Student: The target is an HTH cro/C1-type domain-containing protein from Bacillales, with this sequence: MENMQLAQRIRAFRKLKGFTQQELAEKSGVSLALLGAVERGNRRADEQMLTKIAQCLGISLAELKSDL

The starting antibody Fv, numbered sequentially along each chain, is: VH: EVQLVESGGGLVQPGGSLRLSCAASGFTFSLFTMNWVRQAPGKGLEWVGEIKNEFFNYTTHYAESVKGRFTISRDDSKNSLYLQMNSLKTEDTAVYYCARQVSEYLVALGLDSGEDPWGQGTTVTVSS VL: DIVMTQTPLSLSVTPGQPASISCKSSQSVLDSDGDNLLNWVLQKPGQSPQRLIYEATYRLSGVPDRFSGSGSGTDFTLKISRVEAEDVGVYYCMQTLTPHTFGQGTKLEIK

Predicted complex (target, then binder):
Amino acid sequence: MENMQLAQRIRAFRKLKGFTQQELAEKSGVSLALLGAVERGNRRADEQMLTKIAQCLGISLAELKSDL
Amino acid sequence: EVQLVESGGGLVQPGGSLRLSCAASGFTFSLFTMNWVRQAPGKGLEWVGEIKNEFFNYTTHYAESVKGRFTISRDDSKNSLYLQMNSLKTEDTAVYYCARQVSEYLVALGLDSGEDPWGQGTTVTVSS
Amino acid sequence: DIVMTQTPLSLSVTPGQPASISCKSSQSVLDSDGDNLLNWVLQKPGQSPQRLIYEATYRLSGVPDRFSGSGSGTDFTLKISRVEAEDVGVYYCMQTLTPHTFGQGTKLEIK
């Protein structure tokens, strides 16, 4: 449940900031397969991954996880 | 309270130019892709083009029928969308509407409450 | 350009009866994230267009729940469970992959 809500926020912020999954994966250093699985809720993102994603999106980790 | 108001329509001769404006209020204009849609008298709706936001580098796309003649721009500091129409043809005669993007990701982030603002339209008549 | 084909082009309905409009696209309207970029737009006589449905199934704020959208990929349907007099107008499907395109419209009238 918490993992799926976070997955939805990651995808929503990625789309807001104009990234494809491939572009975000390349810039964050996260594999495309892993990012895809996380966005679908099929895999949990750890804190290191979330930090990389938030940095690439230009938002804080707290903002990415807000309301979770 | 979410509003779009078009202006700048009028009568113009073929080959002439006209600039339309759309004033936005009640939402964070800078976050949304904006569109121009037109409707010729007695005809259906036709998409004219779009302009994306800052995160998409304000990229524009146009319908083939207007490409090279029309230019969409925006000024986020003024909450305003523009359509510059050059080399106008009689087939450009229409009511022109501005319209805002609707996407689930904007709703999911709380940036859009599910509203659908369309302006009242502004009429362009291209006639000799 | 993606061609949007609506059927029927004209529909006459007794008040209280259901109505259904089909929209078929010449190619898939799924985006790279798997969302169907399909909208339904109503234009009532003498009025500006108003969007009813976005992303195939989501109702805009203030749209009555008697309106529902369904479908995926290339085949989409708008249903009105009980037609009311205020539903008169022209219904367009519209896809929003770039370039955006509209169907020809379906005129709904009251019998």
């Amino acid at each position: 449940m918490e993992n799926m809500q976070l997955a939805q926020r990651i995808r929503a912020f990625r789309k807001l900031k104009g990234f494809t999954q491939q572009e975000l994966a390349e810039k964050s250093g996260v594999s495309l397969a892993l990012l895809g699985a996380v966005e679908r809720g099929n895999r949990r993102a750890d804190e290191q991954m979330l930090t990389k994603i938030a940095q690439c999106l230009g938002i804080s980790l707290a903002e990415l996880k807000s309301d979770l | 309270e979410v509003q779009l108001v078009e202006s700048g329509g009028g009568l113009v001769q073929p080959g002439g130019s006209l600039r339309l404006s759309c004033a936005a209020s009640g939402f964070t204009f800078s976050l949304f892709t904006m569109n121009w849609v037109r409707q010729a008298p007695g005809k259906g709706l036709e998409w004219v083009g779009e302009i994306k936001n800052e995160f998409f580098n304000y990229t524009t796309h146009y319908a083939e029928s207007v490409k090279g003649r029309f230019t969409i721009s925006r000024d986020d500091s003024k909450n305003s969308l523009y359509l510059q129409m050059n080399s106008l043809k009689t087939e450009d005669t229409a009511v022109y509407y501005c319209a805002r993007q609707v996407s689930e990701y904007l709703v999911a982030l709380g940036l859009d409450s599910g509203e659908d603002p369309w302006g009242q339209g502004t009429t362009v008549t291209v006639s000799s | 350009d993606i061609v949007m084909t609506q059927t029927p082009l004209s529909l006459s309905v007794t008040p209280g009866q259901p109505a259904s409009i089909s929209c078929k696209s010449s190619q898939s309207v799924l985006d790279s994230d798997g969302d169907n970029l399909l909208n339904w737009v109503l234009q009532k006589p003498g009025q500006s267009p108003q969007r009813l449905i976005y992303e195939a199934t989501y109702r805009l704020s203030g749209v009555p729940d008697r309106f529902s959208g369904s479908g995926s990929g290339t085949d989409f349907t708008l249903k009105i469970s009980r037609v009311e007099a205020e539903d008169v107008g022209v219904y367009y499907c519209m896809q929003t992959l770039t370039p955006h395109t509209f169907g020809q419209g379906t005129k709904l009238e009251i019998k």

Tutor: The structures and binding effects here are model predictions, so experiments might show something different.

Student: Does predicted binding rise after light D33W?

Tutor: No, it is predicted to fall sharply. In CDR-L1, light D33 forms salt bridges with target R14 and K15, though it also lies near the like-charged target E39. With tryptophan there, the complex cannot be modelled reliably. A bulky ring is presumably a poor substitute for a small polar group beside those positive charges.

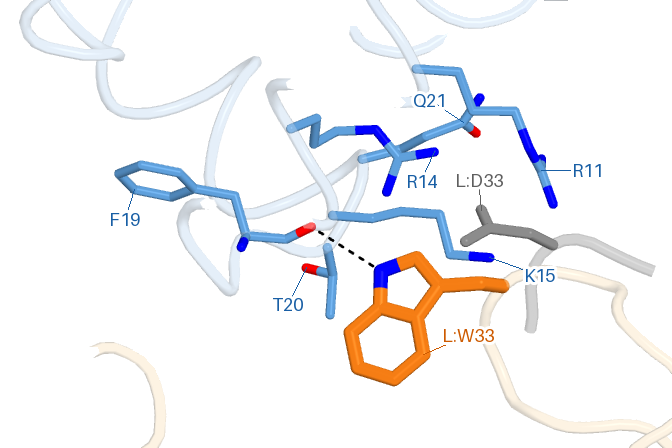
Light D33W is shown near target R11, R14 and K15, with the old side chain in gray, the new one in orange and target residues in blue. Each close-up shows one of several predicted models, with close polar atoms joined by dashes; the text follows the consensus of the predictions, so the two can differ.

Student: How would you describe the impact of heavy L109Y on binding?

Tutor: Strongly negative, the prediction suggests. Heavy L109, in CDR-H3, rests against target A12, F13 and L16, a nonpolar patch on a helix. The tyrosine candidate has no dependable placement on the target, perhaps because its rigid ring cannot fit where leucine does.

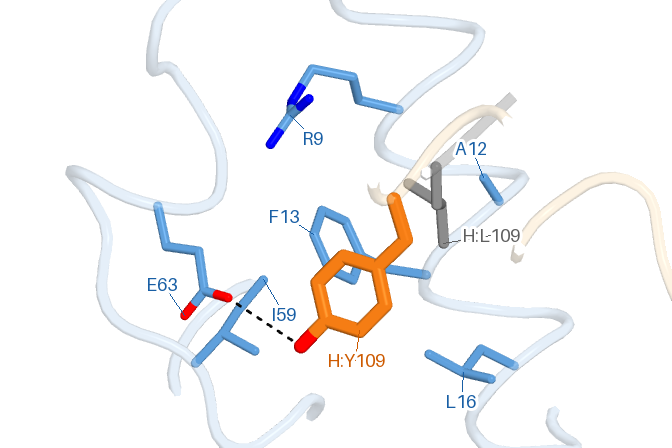
Heavy L109Y is shown with target R9, A12, F13 and L16.

Student: Is heavy F55I predicted to improve on the parent sequence, meaning the best design so far?

Tutor: No, they come out roughly equal, so the parent stays. Phenylalanine and isoleucine at this CDR-H2 position both lie against target K17, which suggests that the contact does not need an aromatic ring.

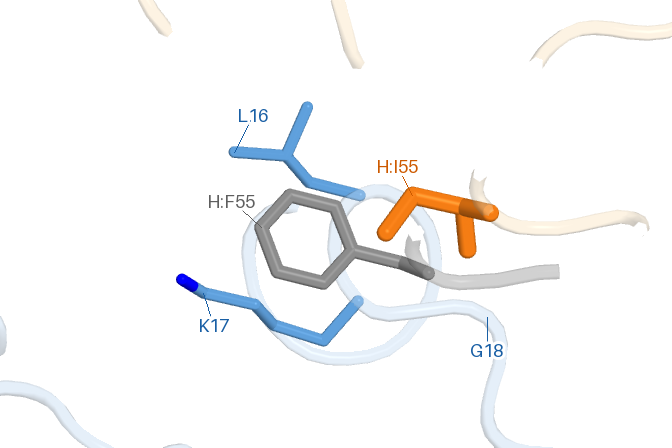
Heavy F55I appears beside target L16, K17 and G18.

Student: Does binding rise after heavy S103R?

Tutor: Yes, it is predicted to rise, and this candidate becomes the parent sequence. The CDR-H3 serine has no consistent contact with the target. Arginine brings a positive charge close to the positive target K15, while light D31 and D33 lose their salt bridges to that lysine. These shifts look unfavorable, so the contacts do not explain the gain.

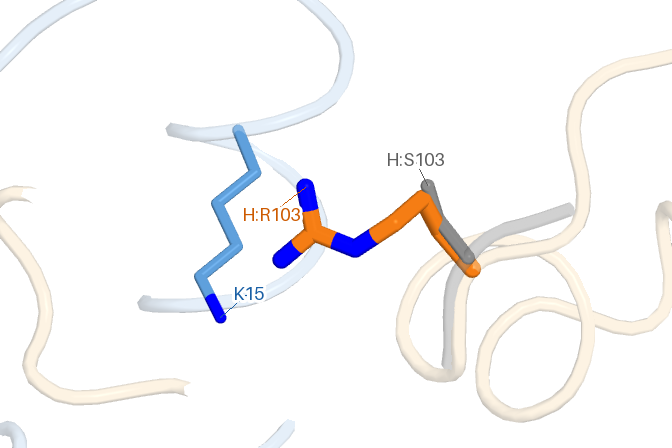
Heavy S103R is drawn with target K15.

Student: What impact does light D33T have on binding?

Tutor: A large negative one is expected. In the current parent, light D33 has a backbone hydrogen bond with target R11, forms a salt bridge with target R14 and leans on target K15. Threonine still touches the lysine and hydrogen-bonds to it, but loses both arginines. Its short, branched side chain may be unable to reach target R14.

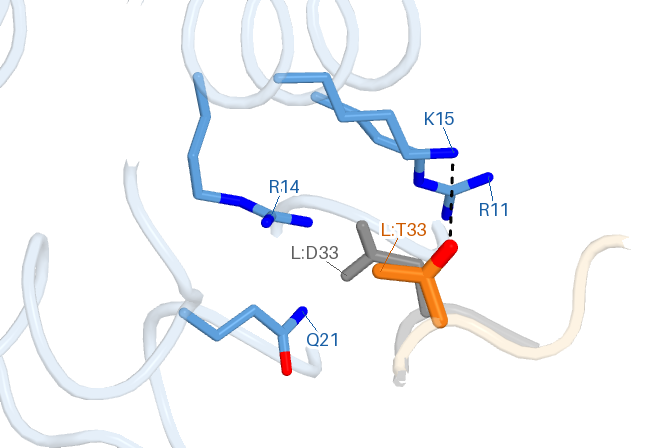
Light D33T is shown with target R11, R14, K15 and Q21.

Student: Would heavy F56Y be an improvement on the parent sequence?

Tutor: No, the prediction is about level, and phenylalanine stays. Either ring at this CDR-H2 position sits against G18 in a target loop. The tyrosine adds a hydrogen bond to the backbone of target K15, and light D31 and D33 regain their salt bridges to that residue. The cost of taking polar groups out of water may offset the new bonds.

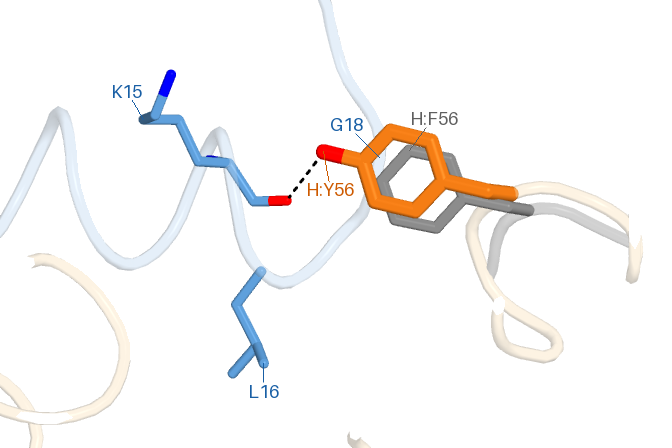
Heavy F56Y appears with target K15, L16 and G18.

Student: Tell me whether binding rises after heavy L109F and heavy L111I together.

Tutor: No, predicted binding drops steeply. In the parent, both CDR-H3 leucines touch target L16, and heavy L109 also covers target A12 and F13. No trustworthy bound structure emerges for the candidate. Both replacements are hydrophobic, so shape may be the problem, but this pair alone cannot show which change is responsible.

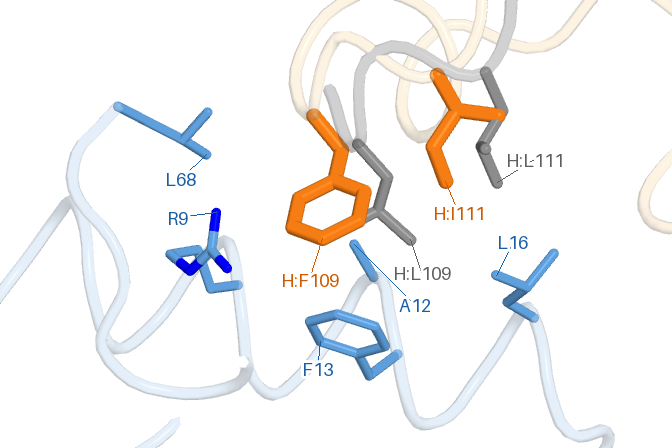
Heavy L109F and L111I are shown with target R9, A12, F13 and L16.

Student: How would you describe the impact of heavy L109F alone?

Tutor: Strongly negative in the prediction. Leucine's fit against target A12, F13 and L16 again gives way to an uncertain complex. This change is enough to do the damage, leaving the effect of heavy L111I unknown. Since phenylalanine and tyrosine both fare badly, the ring is a likelier cause than the hydroxyl.

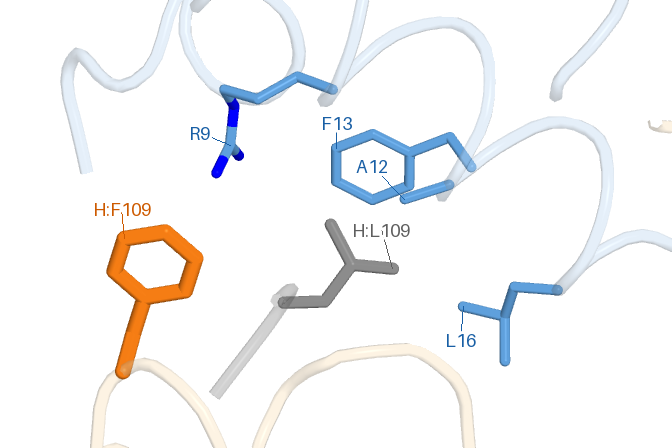
Heavy L109F is laid onto the earlier design's pose, beside target R9, A12, F13 and L16.

Student: Is light D35W predicted to improve on the parent sequence?

Tutor: No, it is a big computed step backward. Light D35, in CDR-L1, forms a salt bridge with target K15, whereas tryptophan only grazes target R11. Light D31 and D33 regain their bridges to the lysine, but that apparently cannot make up for the missing charge or the added bulk.

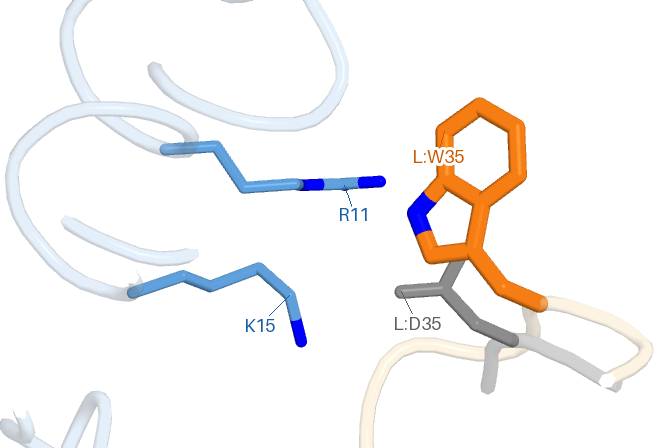
Light D35W is drawn with target R11 and K15.

Student: Does binding rise after light D33N?

Tutor: No, it is predicted to stay flat, so aspartate remains. Asparagine has a similar shape without the charge. It trades the salt bridge to target R14 for a hydrogen bond, stays against target K15 and loses the backbone bond with target R11. Set beside threonine and tryptophan, it suggests that a polar link to target R14 matters more than the charge itself.

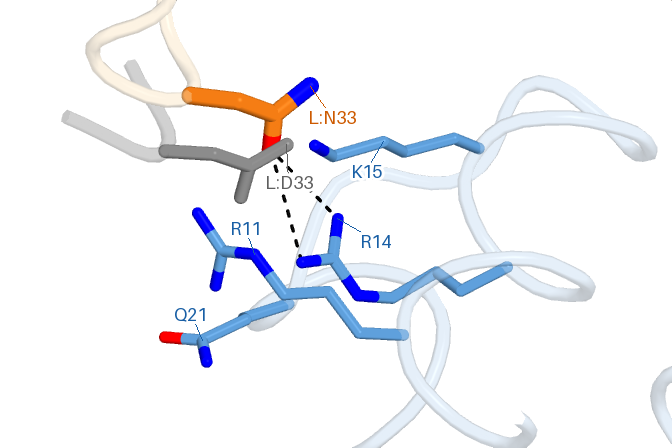
Light D33N appears with target R11, R14, K15 and Q21.

Student: What is the impact of heavy R103Q on binding?

Tutor: Very negative, as modelled. Glutamine removes the like-charge pairing with target K15 and makes no lasting target contact itself. Heavy E104 and light D33 gain salt bridges to that lysine, while heavy L111 comes away from target L16. Arginine outranks both serine and glutamine here, possibly by influencing the shape of CDR-H3, but its direct contacts give no explanation.

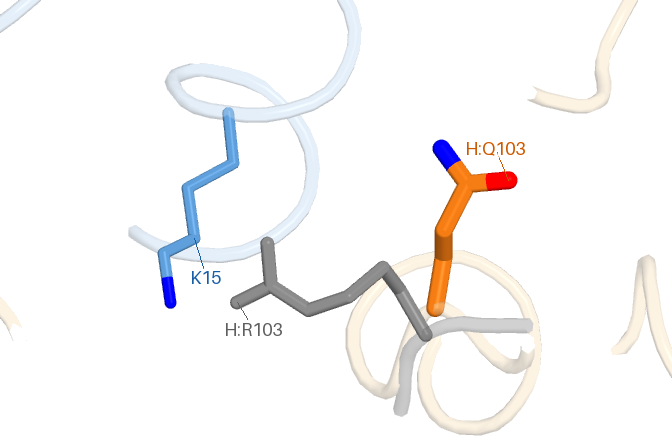
Heavy R103Q is shown beside target K15.

Student: Is the heavy Y105W candidate an improvement on the parent sequence?

Tutor: No, it is a predicted step backward. Heavy Y105, in CDR-H3, lies across target A12, K15 and L16, as does tryptophan. Around it, heavy L31 picks up target L16, and light D31 and D33 form salt bridges to target K15, but light D33 stops packing on that lysine and light D35 loses its bridge. The larger ring may disturb the lysine's surroundings.

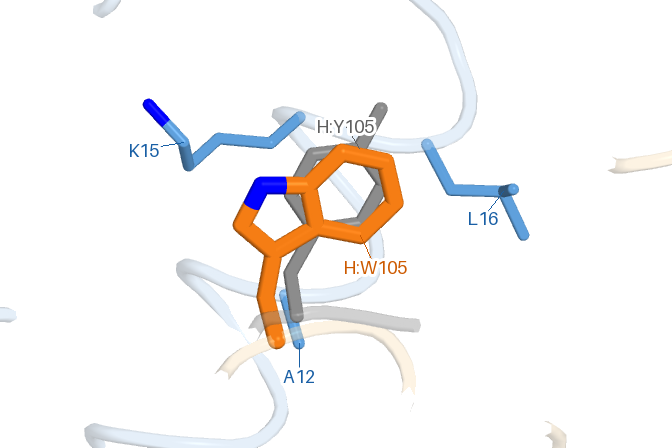
Heavy Y105W is drawn with target A12, K15 and L16.

Student: Tell me whether binding rises after heavy E104R combined with light H100S.

Tutor: Yes, computed binding rises, and both changes enter the parent sequence. Neither position, in CDR-H3 and CDR-L3 respectively, keeps hold of the target before or after. Light D31 regains its salt bridge to target K15, and light D33 switches from packing against that lysine to bridging with it. The benefit may be indirect, and neither change can be credited separately.

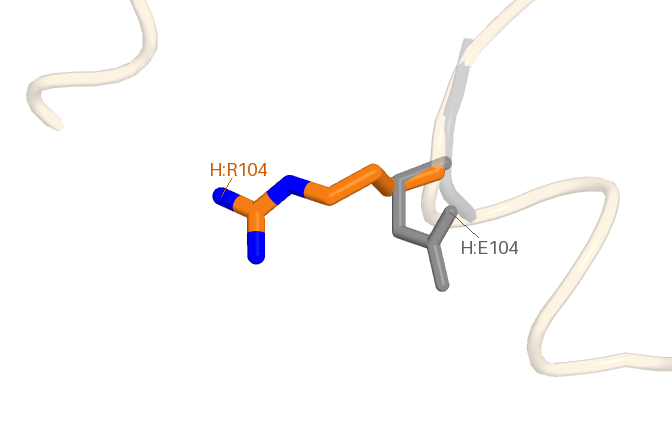
Heavy E104R is shown with no target residue close enough to be drawn.

Student: How would you describe the impact of heavy A108I?

Tutor: Positive, according to the prediction, and the change is carried forward. Alanine at this CDR-H3 position only brushes target R9 and A12. Isoleucine settles against both and reaches target Q8. It probably fills spare room along the helix, where the carbon portions of glutamine and arginine offer nonpolar surface.

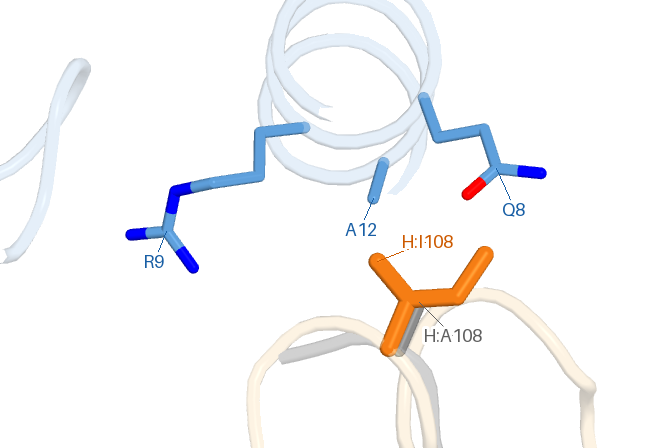
Heavy A108I appears with target Q8, R9 and A12.

Student: Does heavy F55W improve on this parent sequence?

Tutor: No, it is expected to bind less well. Tryptophan keeps phenylalanine's contact with target K17, hydrogen-bonds to that residue's backbone and also touches target F19. These additions do not account for the decline. Since isoleucine is tolerated here in an earlier parent, the larger ring may carry a cost in fit.

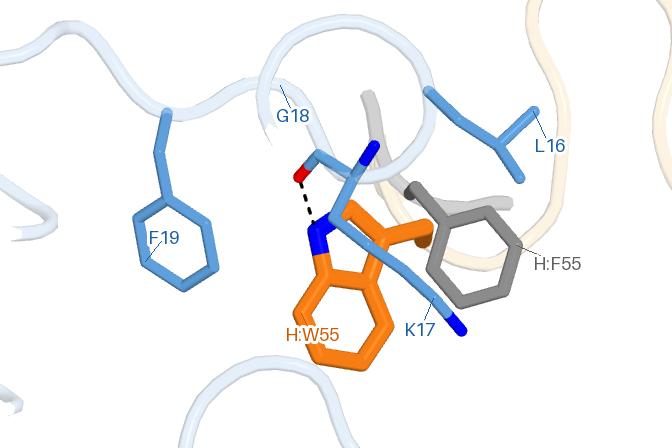
Heavy F55W is shown with target L16, K17, G18 and F19.

Student: Does binding rise after light P99L?

Tutor: No, modelled binding stays about the same, and proline is kept. Neither residue at this CDR-L3 position makes a stable target contact, which is consistent with a neutral result.

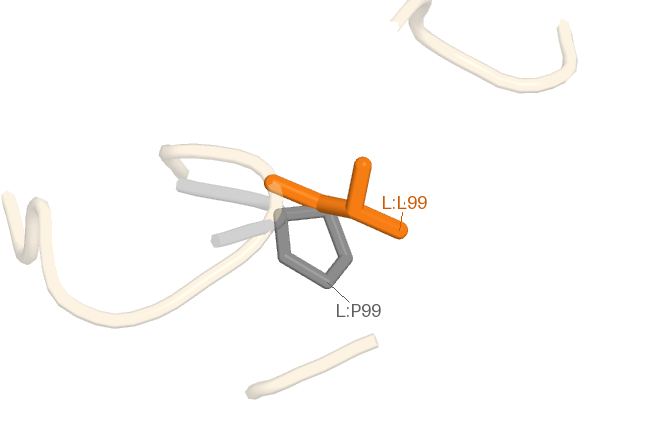
Light P99L is shown with no target residue near enough to appear.

Student: What impact does heavy Y105T have on binding?

Tutor: A strongly negative one is predicted. Threonine still touches target A12 and K15 but lacks tyrosine's contact with target L16. Heavy L109 and L111 lose that leucine too, although heavy L106 now meets it and heavy L109 gains target R9. Tyrosine seems the best size of those tried, spanning the patch without tryptophan's bulk.

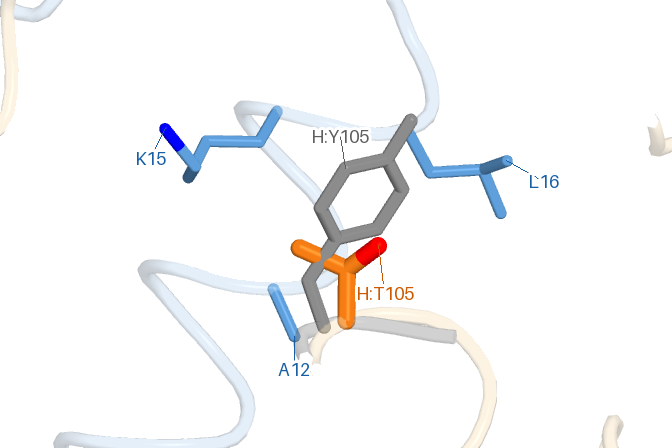
Heavy Y105T is drawn with target A12, K15 and L16.

Student: Which candidate ranks highest overall?

Tutor: The one carrying heavy S103R, E104R and A108I with light H100S. Its predicted binding is far better than that of the start, and its interface is modelled with confidence. Its sequence is: VH: EVQLVESGGGLVQPGGSLRLSCAASGFTFSLFTMNWVRQAPGKGLEWVGEIKNEFFNYTTHYAESVKGRFTISRDDSKNSLYLQMNSLKTEDTAVYYCARQVRRYLVILGLDSGEDPWGQGTTVTVSS VL: DIVMTQTPLSLSVTPGQPASISCKSSQSVLDSDGDNLLNWVLQKPGQSPQRLIYEATYRLSGVPDRFSGSGSGTDFTLKISRVEAEDVGVYYCMQTLTPSTFGQGTKLEIK

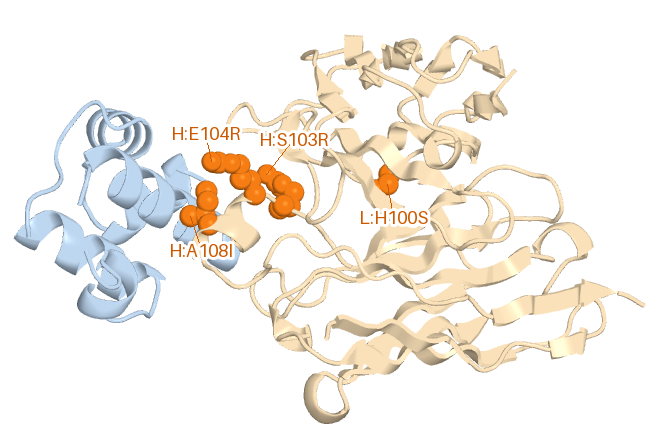
The whole final complex is shown with the target in pale blue, the binder in pale orange and the side chains that differ from the start as orange spheres.

Student: What does this target want from a binder?

Tutor: The predictions favor a closely fitted CDR-H3 over target A12, F13 and L16, with tyrosine at heavy 105, leucines at heavy 109 and 111, and isoleucine at heavy 108 extending the contact to target Q8 and R9. Alongside, they favor the small acidic side chains of light D31, D33 and D35 around target K15. Light 33 also appears to need a polar link to target R14, which asparagine can supply.

Against target K17 and G18, heavy 55 accepts phenylalanine or isoleucine, and heavy 56 phenylalanine or tyrosine. Arginine is preferred at heavy 103, as is the pairing of heavy R104 with light S100, although their own contacts do not show why.

The changes to avoid, on these predictions, are aromatic rings at heavy 109, threonine or tryptophan at heavy 105 and light 33, tryptophan at light 35 and heavy 55, and glutamine at heavy 103.